# Mutating a minibinder against a mycobacterial HepT toxin

Our target is the HepT family RNase toxin of a type VII toxin-antitoxin system from Mycobacterium sp.

Here is the target sequence: FLTAIEGCISIAHHVAASEGWEAPDSNADAMRSLGRHGVISAELAGVMARAAGFCNLLVHRYETIDDNAVVSFLDHLDQLDYYIGSALGWLEA

And here is the starting minibinder: MSPETKDTLRKILLKIRFQLYLIAVENEGPNSRRARRIFRRIMRYLRKYYGITDPEEAERFLRSIQ

Folding the sequences together gives this model.
């Protein structure tokens, strides 16, 4: 599950680079940049920015500890699926 | 965006969606509404853009992206 969020973050950075946008200054900023450029809705961008920030904190602080903390924060598998669908829709538009 | 970059992003996005499907299957079973919904979205996309209609072929394709 953490790997899926990391993949979504990687997509955001890759899109920004490929489109020639200003390089995001954080994983959360990469998600907000997707919202600003219309790849995903602003609401979804906010959700993903919070998830990206939380994921980064976990990697640096709790890497060896409780994977249940990630599960409780990420009770939104459907929001990740919505992110994927939005990005795919944008890519094919 | 170049066609090569677009195809790379498409495959990465499909790989992630397949990971979400596998998580749903593991937690809720393969016949759950969430697992079936995600798989259906994957199949719709594979059918449209890769011409893949057989679920077993689709699974082999998705695993090969790794």
């Amino acid at each position: 599950f953490l790997t899926a969020i990391e993949g979504c973050i990687s997509i955001a950075h890759h899109v920004a680079a490929s489109e020639g946008w200003e390089a995001p200054d954080s994983n959360a900023d990469a998600m907000r940049s997707l919202g600003r450029h219309g790849v995903i809705s602003a609401e979804l961008a906010g959700v993903m920015a919070r998830a990206a920030g939380f994921c980064n904190l976990l990697v640096h602080r709790y890497e060896t500890i409780d994977d249940n903390a990630v599960v409780s924060f990420l009770d939104h598998l459907d929001q990740l699926d919505y992110y994927i669908g939005s990005a795919l829709g944008w890519l094919e538009a | 965006m170049s066609p090569e970059t677009k195809d790379t992003l498409r495959k990465i996005l499909l790989k992630i969606r397949f990971q979400l499907y596998l998580i749903a299957v593991e937690n809720e079973g393969p016949n759950s509404r969430r697992a079936r919904r995600i798989f259906r979205r994957i199949m719709r996309y594979l059918r449209k853009y890769y011409g893949i209609t057989d679920p077993e072929e689709a699974e082999r394709f998705l695993r090969s992206i790794q």

Every structure and outcome we discuss is a computational prediction, with no experiment behind it.

## 1. I12R and I38L

We begin with I12R and I38L, and this mutant outperforms the starting design in silico. In the binder's first helix, I12 rests against target I11. Arginine keeps that contact and adds hydrogen bonds to target S10 and H14, as suits a long side chain with a polar tip. In the second helix, L38 settles against target D81, which isoleucine only grazes. Either mutation could be responsible. We carry both forward into the reference, our name for the best design so far.

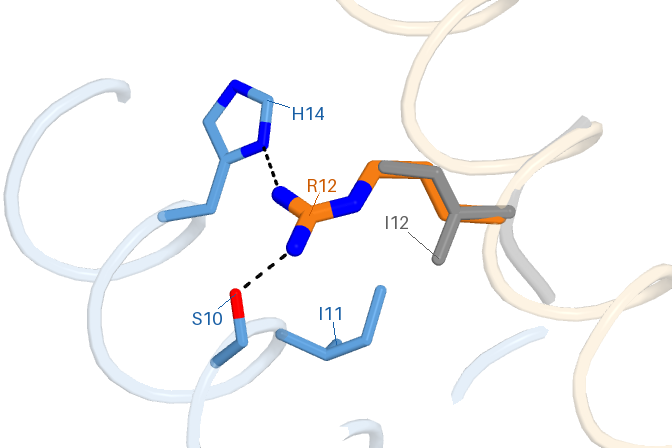
Here is I12R beside target S10, I11 and H14, with the old side chain gray, the new one orange and target residues blue. Only one of the repeated predictions is pictured each time, with dashes for its possible hydrogen bonds; only those that persist from model to model count as bonds in the text.

## 2. L20H

Next comes L20H, which underperforms the reference by a wide margin in silico. Binder L20, in the first helix, lies against target L77, L80, D81 and I84. Histidine keeps all but I84 and even forms a hydrogen bond to the backbone of target L77. That bond probably cannot repay the cost of putting a polar ring in a largely hydrophobic patch.

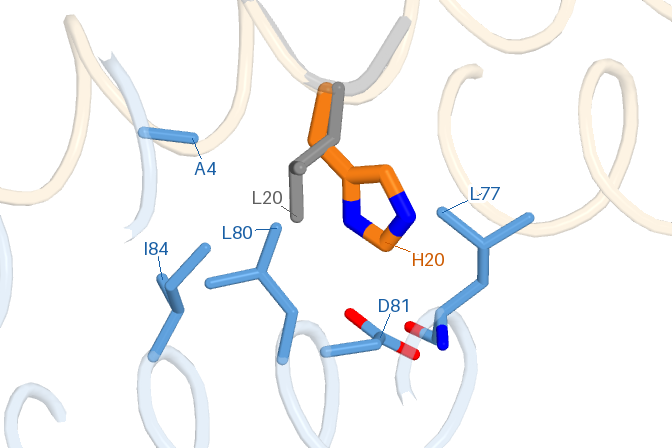
L20H is shown among target A4, L77, L80, D81 and I84.

## 3. L20I

With L20I, the mutant performs about as well as the reference in silico. Isoleucine still meets target L77 and L80 but no longer reaches D81 or I84. Notice that histidine preserves more of leucine's contacts and fares much worse, so hydrophobic character seems to matter more here than exact reach. The reference keeps L20.

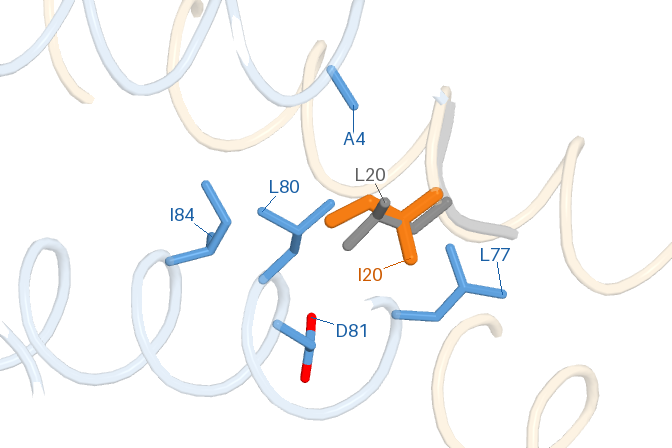
We see L20I with target A4, L77, L80, D81 and I84.

## 4. L13N and L20I

Now pair L13N with L20I, and the mutant underperforms severely in silico. In the reference, binder L13 extends from the first helix into a hydrophobic patch formed by target I11, I84, A87 and L88. The mutant cannot be placed reliably on the target, so we have no new contacts to read. Since L20I alone is tolerated, the comparison points to L13N, presumably because a small polar amide suits that patch poorly.

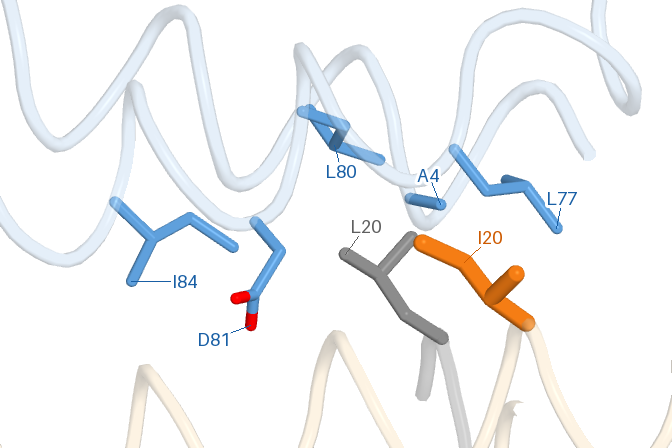
This view shows L20I and target A4, L77, L80, D81 and I84.

## 5. R17K

The R17K mutant comes out roughly level with the reference in silico. From the binder's first helix, arginine and lysine both form a salt bridge with target D81 and lean against I84, so a positive charge on a flexible stem appears sufficient. Binder L20 loses its contact with target I84 at no evident cost. We retain R17.

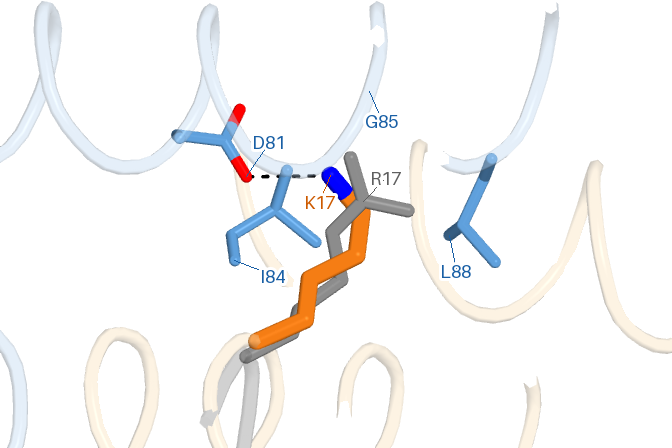
R17K appears beside target D81, I84, G85 and L88.

## 6. R10N, I16L, L20K and I23M

Together, R10N, I16L, L20K and I23M greatly underperform the reference in silico. All lie along the binder's first helix. Beforehand, R10 forms a salt bridge with target E92, I16 fits against target A4, G7, C8 and I84, L20 covers the patch around target L80, and I23 meets target F73 and L77. Afterward, there is no trustworthy arrangement of the complex. A charged lysine at hydrophobic position 20 is a plausible culprit, but we cannot separate it from the rest.

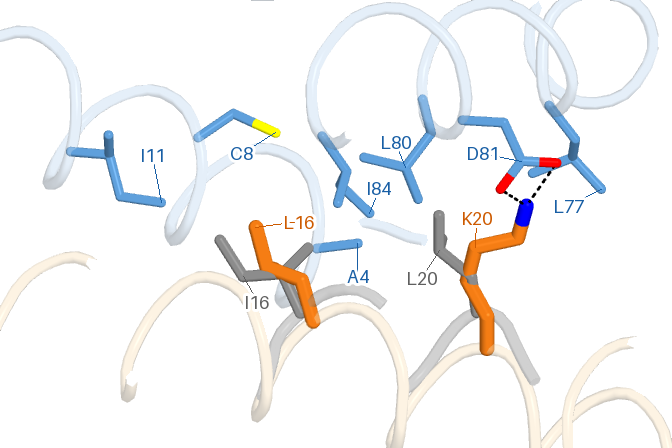
I16L and L20K are drawn with target A4, C8, I11, L77, L80, D81 and I84.

## 7. L13H

On its own, L13H underperforms heavily in silico. Histidine touches the same target residues as leucine: I11, I84, A87 and L88. Elsewhere, binder I16 gains target I11, while binder M1 and L20 lose target E19 and I84, respectively. As with asparagine, the likely problem is polarity in a hydrophobic patch. A side chain can reach all the same neighbors and still be chemically unsuited to them.

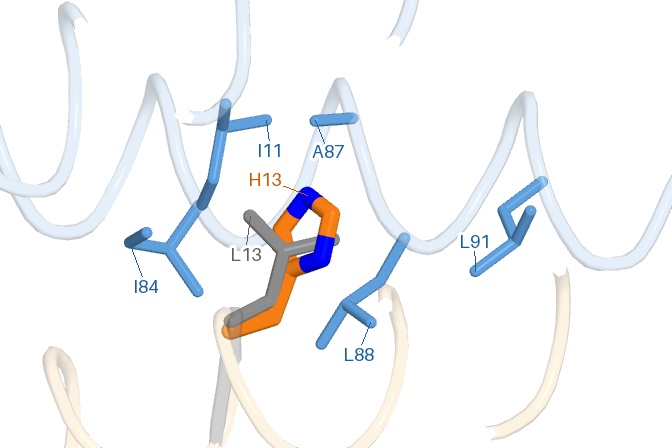
Here L13H sits among target I11, I84, A87, L88 and L91.

## 8. Y45R

Our next mutation, Y45R, outperforms the reference in silico. Tyrosine at this position in the binder's second helix lies against target L88. Arginine preserves that contact and adds a salt bridge to target E92. Meanwhile, binder R10 gains contact with target L88, and binder K6 loses contact with target L91. The benefit plausibly comes from matching a hydrocarbon stem to the leucine and a positive tip to the glutamate. R45 joins the reference.

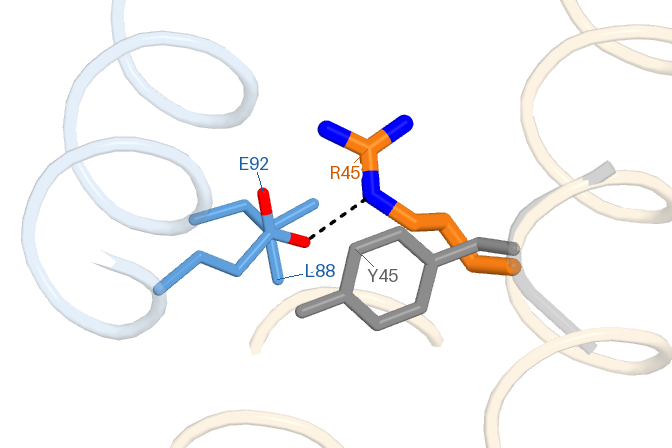
Y45R is shown next to target L88 and E92.

## 9. Q19E

Q19E leaves performance essentially unchanged in silico. Whether glutamine or glutamate, this residue in the binder's first helix only brushes target T3 and A4. Neither offers a charged partner, which may explain why the added negative charge matters so little. The reference stays as it is.

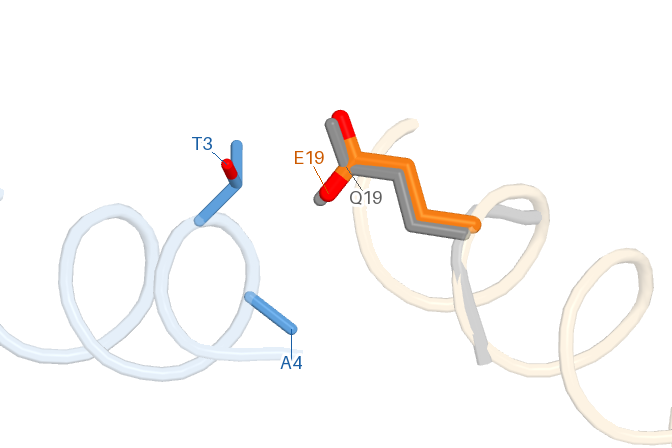
We see Q19E near target T3 and A4.

## 10. M1N and I16L

The mutant carrying M1N and I16L underperforms in silico. At the binder's N-terminus, methionine lies against target E19 and W90, and asparagine trades that for a hydrogen bond to E19. At position 16, leucine retains target G7, C8 and I84 but misses A4. Binder L9 and R10 also lose touch with target I11 and L88, respectively. Reduced nonpolar contact is a reasonable explanation, though either mutation could be behind it.

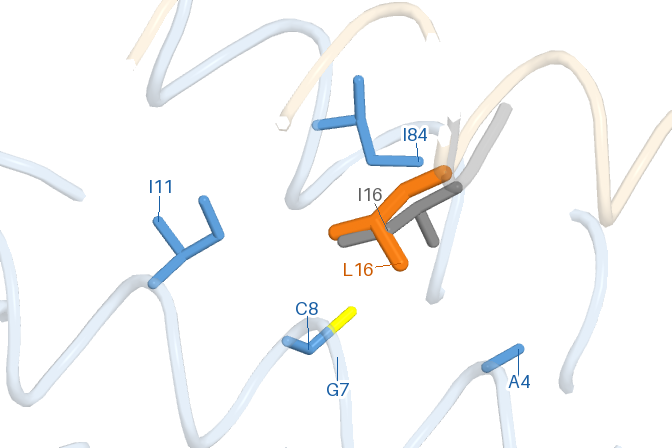
I16L appears with target A4, G7, C8, I11 and I84.

## 11. P3E, R12I, Q19N and F39S

Combine P3E, R12I, Q19N and F39S, and the result underperforms the reference in silico. Returning binder position 12 to isoleucine keeps target I11 but removes the hydrogen bonds to S10 and H14. Binder positions 3 and 39 have no stable target contact before or after, and N19 loses an already marginal one. A new salt bridge between binder K48 and target E92 does not rescue the mutant. This fits a useful role for R12, without isolating it.

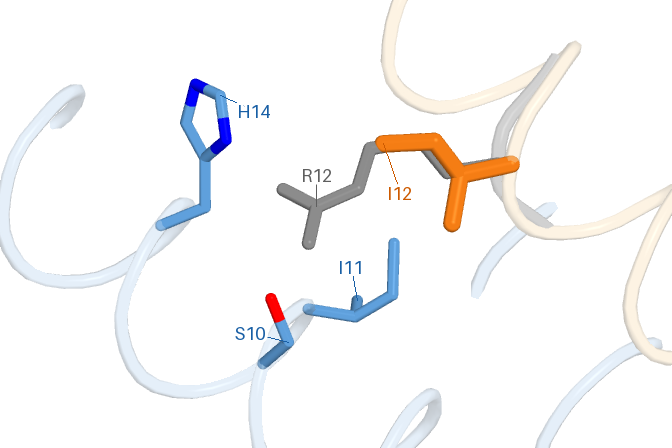
This view shows R12I beside target S10, I11 and H14.

## 12. R12N, I23L, R34Y and Y49R

With R12N, I23L, R34Y and Y49R, the design underperforms in silico. The short N12 loses the hydrogen bonds to target S10 and H14 and scarcely reaches I11. Binder L23 keeps target F1 but loses L77. In the second helix, Y34 lies against target L77 and D78 without arginine's salt bridge to D78, while R49 replaces a hydrogen bond to target E92 with a salt bridge. The losses apparently outweigh that gain, but we cannot apportion them.

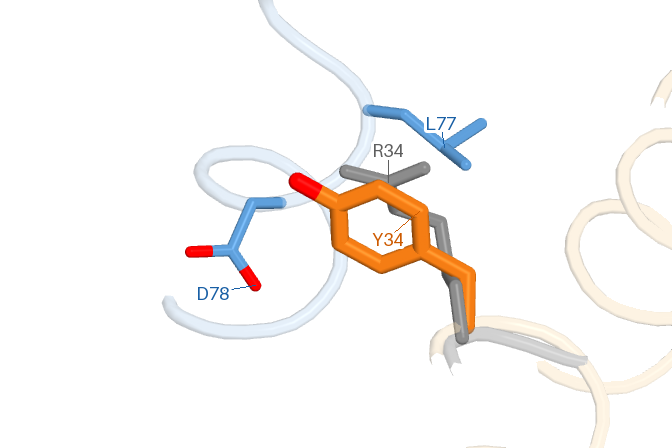
R34Y is drawn with target L77 and D78.

## 13. E4K, F18Y, Q19E and I65V

Now take E4K, F18Y, Q19E and I65V, which together outperform the reference in silico. Binder positions 4 and 18, in the first helix, and 65, in the terminal loop, make no lasting target contact in either design. Position 19 still only skims target T3 and A4, and Q19E alone is neutral. The contacts do not explain this improvement. All four mutations pass into the reference.

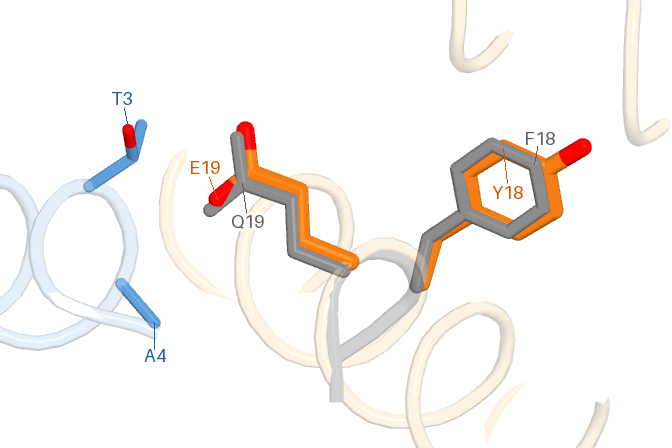
Here are Q19E and F18Y, with target T3 and A4.

## 14. L13I and L38S

The pair L13I and L38S underperforms sharply in silico. Binder I13 still meets target I11, I84, A87 and L88, but S38 gives up leucine's contact with target D81. Binder L20 also loses target L77 and I84, and binder R10 loses target L88. Isoleucine's branching near the backbone may alter how the helix sits, or serine may weaken the second helix. This mutant cannot tell us which.

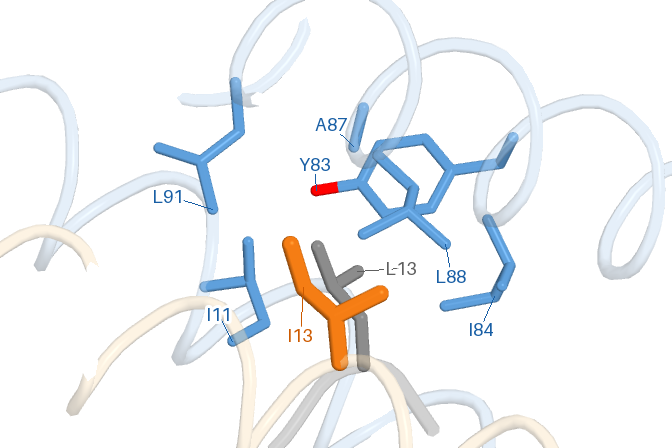
L13I is shown among target I11, Y83, I84, A87, L88 and L91.

## 15. L13F, L14M, I16S and R17Y

Here we have L13F, L14M, I16S and R17Y, and the mutant underperforms by a large margin in silico. The bulkier F13 keeps leucine's partners and adds target Y83, while binder position 14 remains peripheral. S16 barely reaches the surface around target G7 and C8 that isoleucine covers. Y17 exchanges the salt bridge to target D81 for a hydrogen bond, although binder R37 now pairs with that aspartate. Crowding at 13, lost hydrophobic contact at 16 and lost charge at 17 could all contribute.

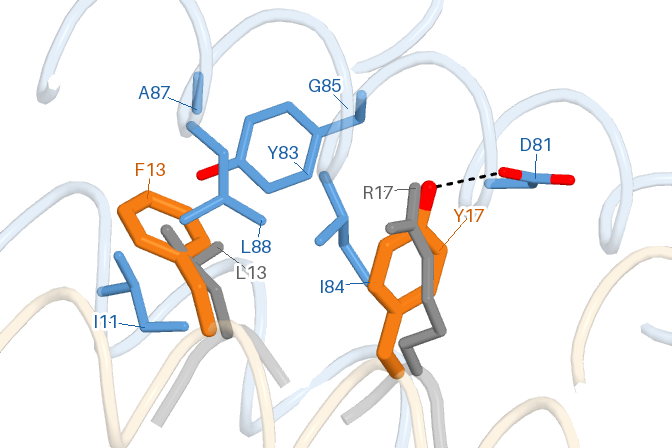
L13F and R17Y appear with target I11, D81, Y83, I84, G85, A87 and L88.

## 16. M1L, L9F, R10T and E28M

A mutant with M1L, L9F, R10T and E28M strongly underperforms in silico. Binder L9, in the first helix, touches target I11, H14, V15 and L91, and phenylalanine swaps I11 for S18. Binder L1 also adds target S18, while T10 and M28 retain target L88 and L74, respectively. Farther along, binder L20 and I23 both lose target L77. Perhaps the larger ring shifts the whole helix, though no single mutation is isolated.

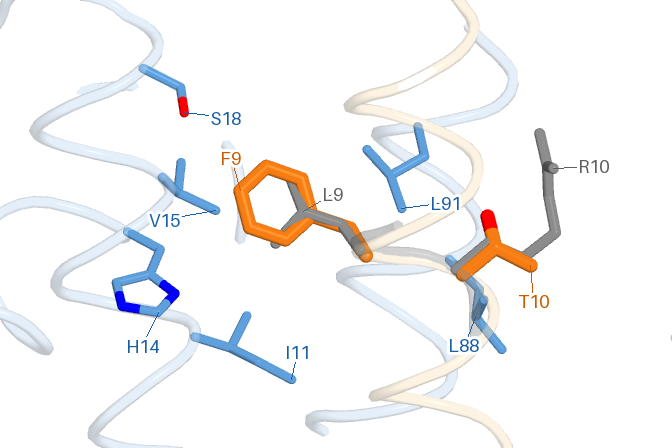
We see L9F and R10T with target I11, H14, V15, S18, L88 and L91.

## 17. L9T and N27I

L9T with N27I also underperforms greatly in silico. Of leucine's target partners, the smaller, more polar threonine keeps only L91, and binder R12 loses its hydrogen bond to target H14. At the helix's other end, I27 gains contact with target L74, where asparagine only grazes F73. The likeliest reading is that this and other new contacts cannot make up for poor coverage at position 9.

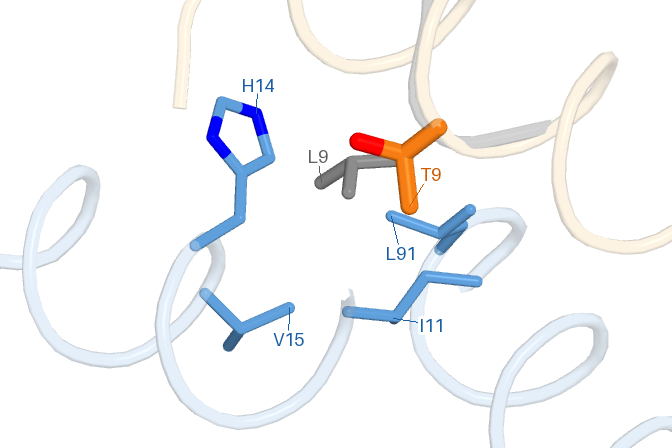
L9T is drawn beside target I11, H14, V15 and L91.

## 18. M1F

The single mutation M1F underperforms the reference by a long way in silico. Phenylalanine keeps methionine's contacts with target E19 and W90 and adds S18 and L91, while binder L9 loses target I11. The rigid ring may disturb the neighboring fit, but these contacts do not fully explain so large a drop.

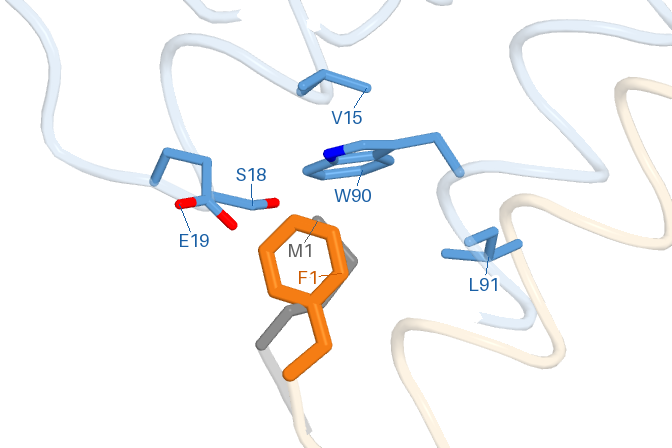
M1F appears among target V15, S18, E19, W90 and L91.

## What this target wants from a binder

Our best design is mutant 13, which far outperforms the start in silico and has a confidently predicted interface. It carries E4K, I12R, F18Y, Q19E, I38L, Y45R and I65V.

Here is its sequence: MSPKTKDTLRKRLLKIRYELYLIAVENEGPNSRRARRLFRRIMRRLRKYYGITDPEEAERFLRSVQ

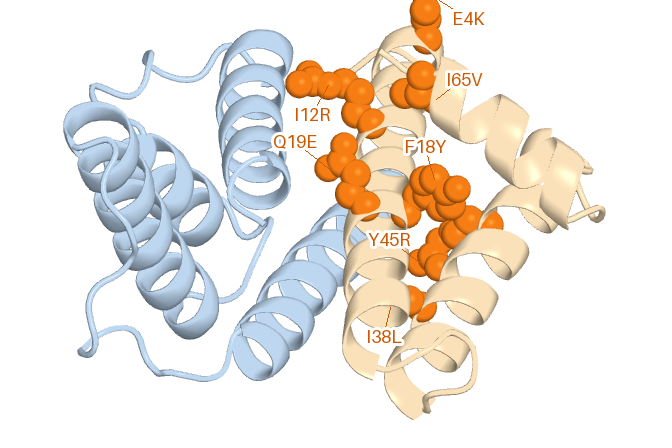
The whole final complex shows the target in pale blue and the binder in pale orange, with side chains that differ from the start as orange spheres.

The predictions favor an aliphatic stripe along the binder's first helix: L9, L13, I16 and L20, extended by I23, with a flexible methionine at position 1. Position 13 looks especially demanding, since every mutant replacing its leucine fares far worse. Position 20 accepts isoleucine as well as leucine.

Around that stripe, they favor long, positively charged side chains. Binder R12 reaches target S10 and H14, arginine or lysine at 17 pairs with target D81, and R45 pairs with target E92, alongside binder Y49. Binder R34, R37 and R41 also meet target D78 or D81, although none is tested alone.

The predictions argue against polar residues at 13 and 20 and phenylalanine at 1. Less certainly, because those mutations come in combinations, they discourage shrinking 9, 12 or 16, or enlarging 9 or 13. What they favor throughout is a close hydrophobic fit in the center, with complementary charges and hydrogen bonds at the edges.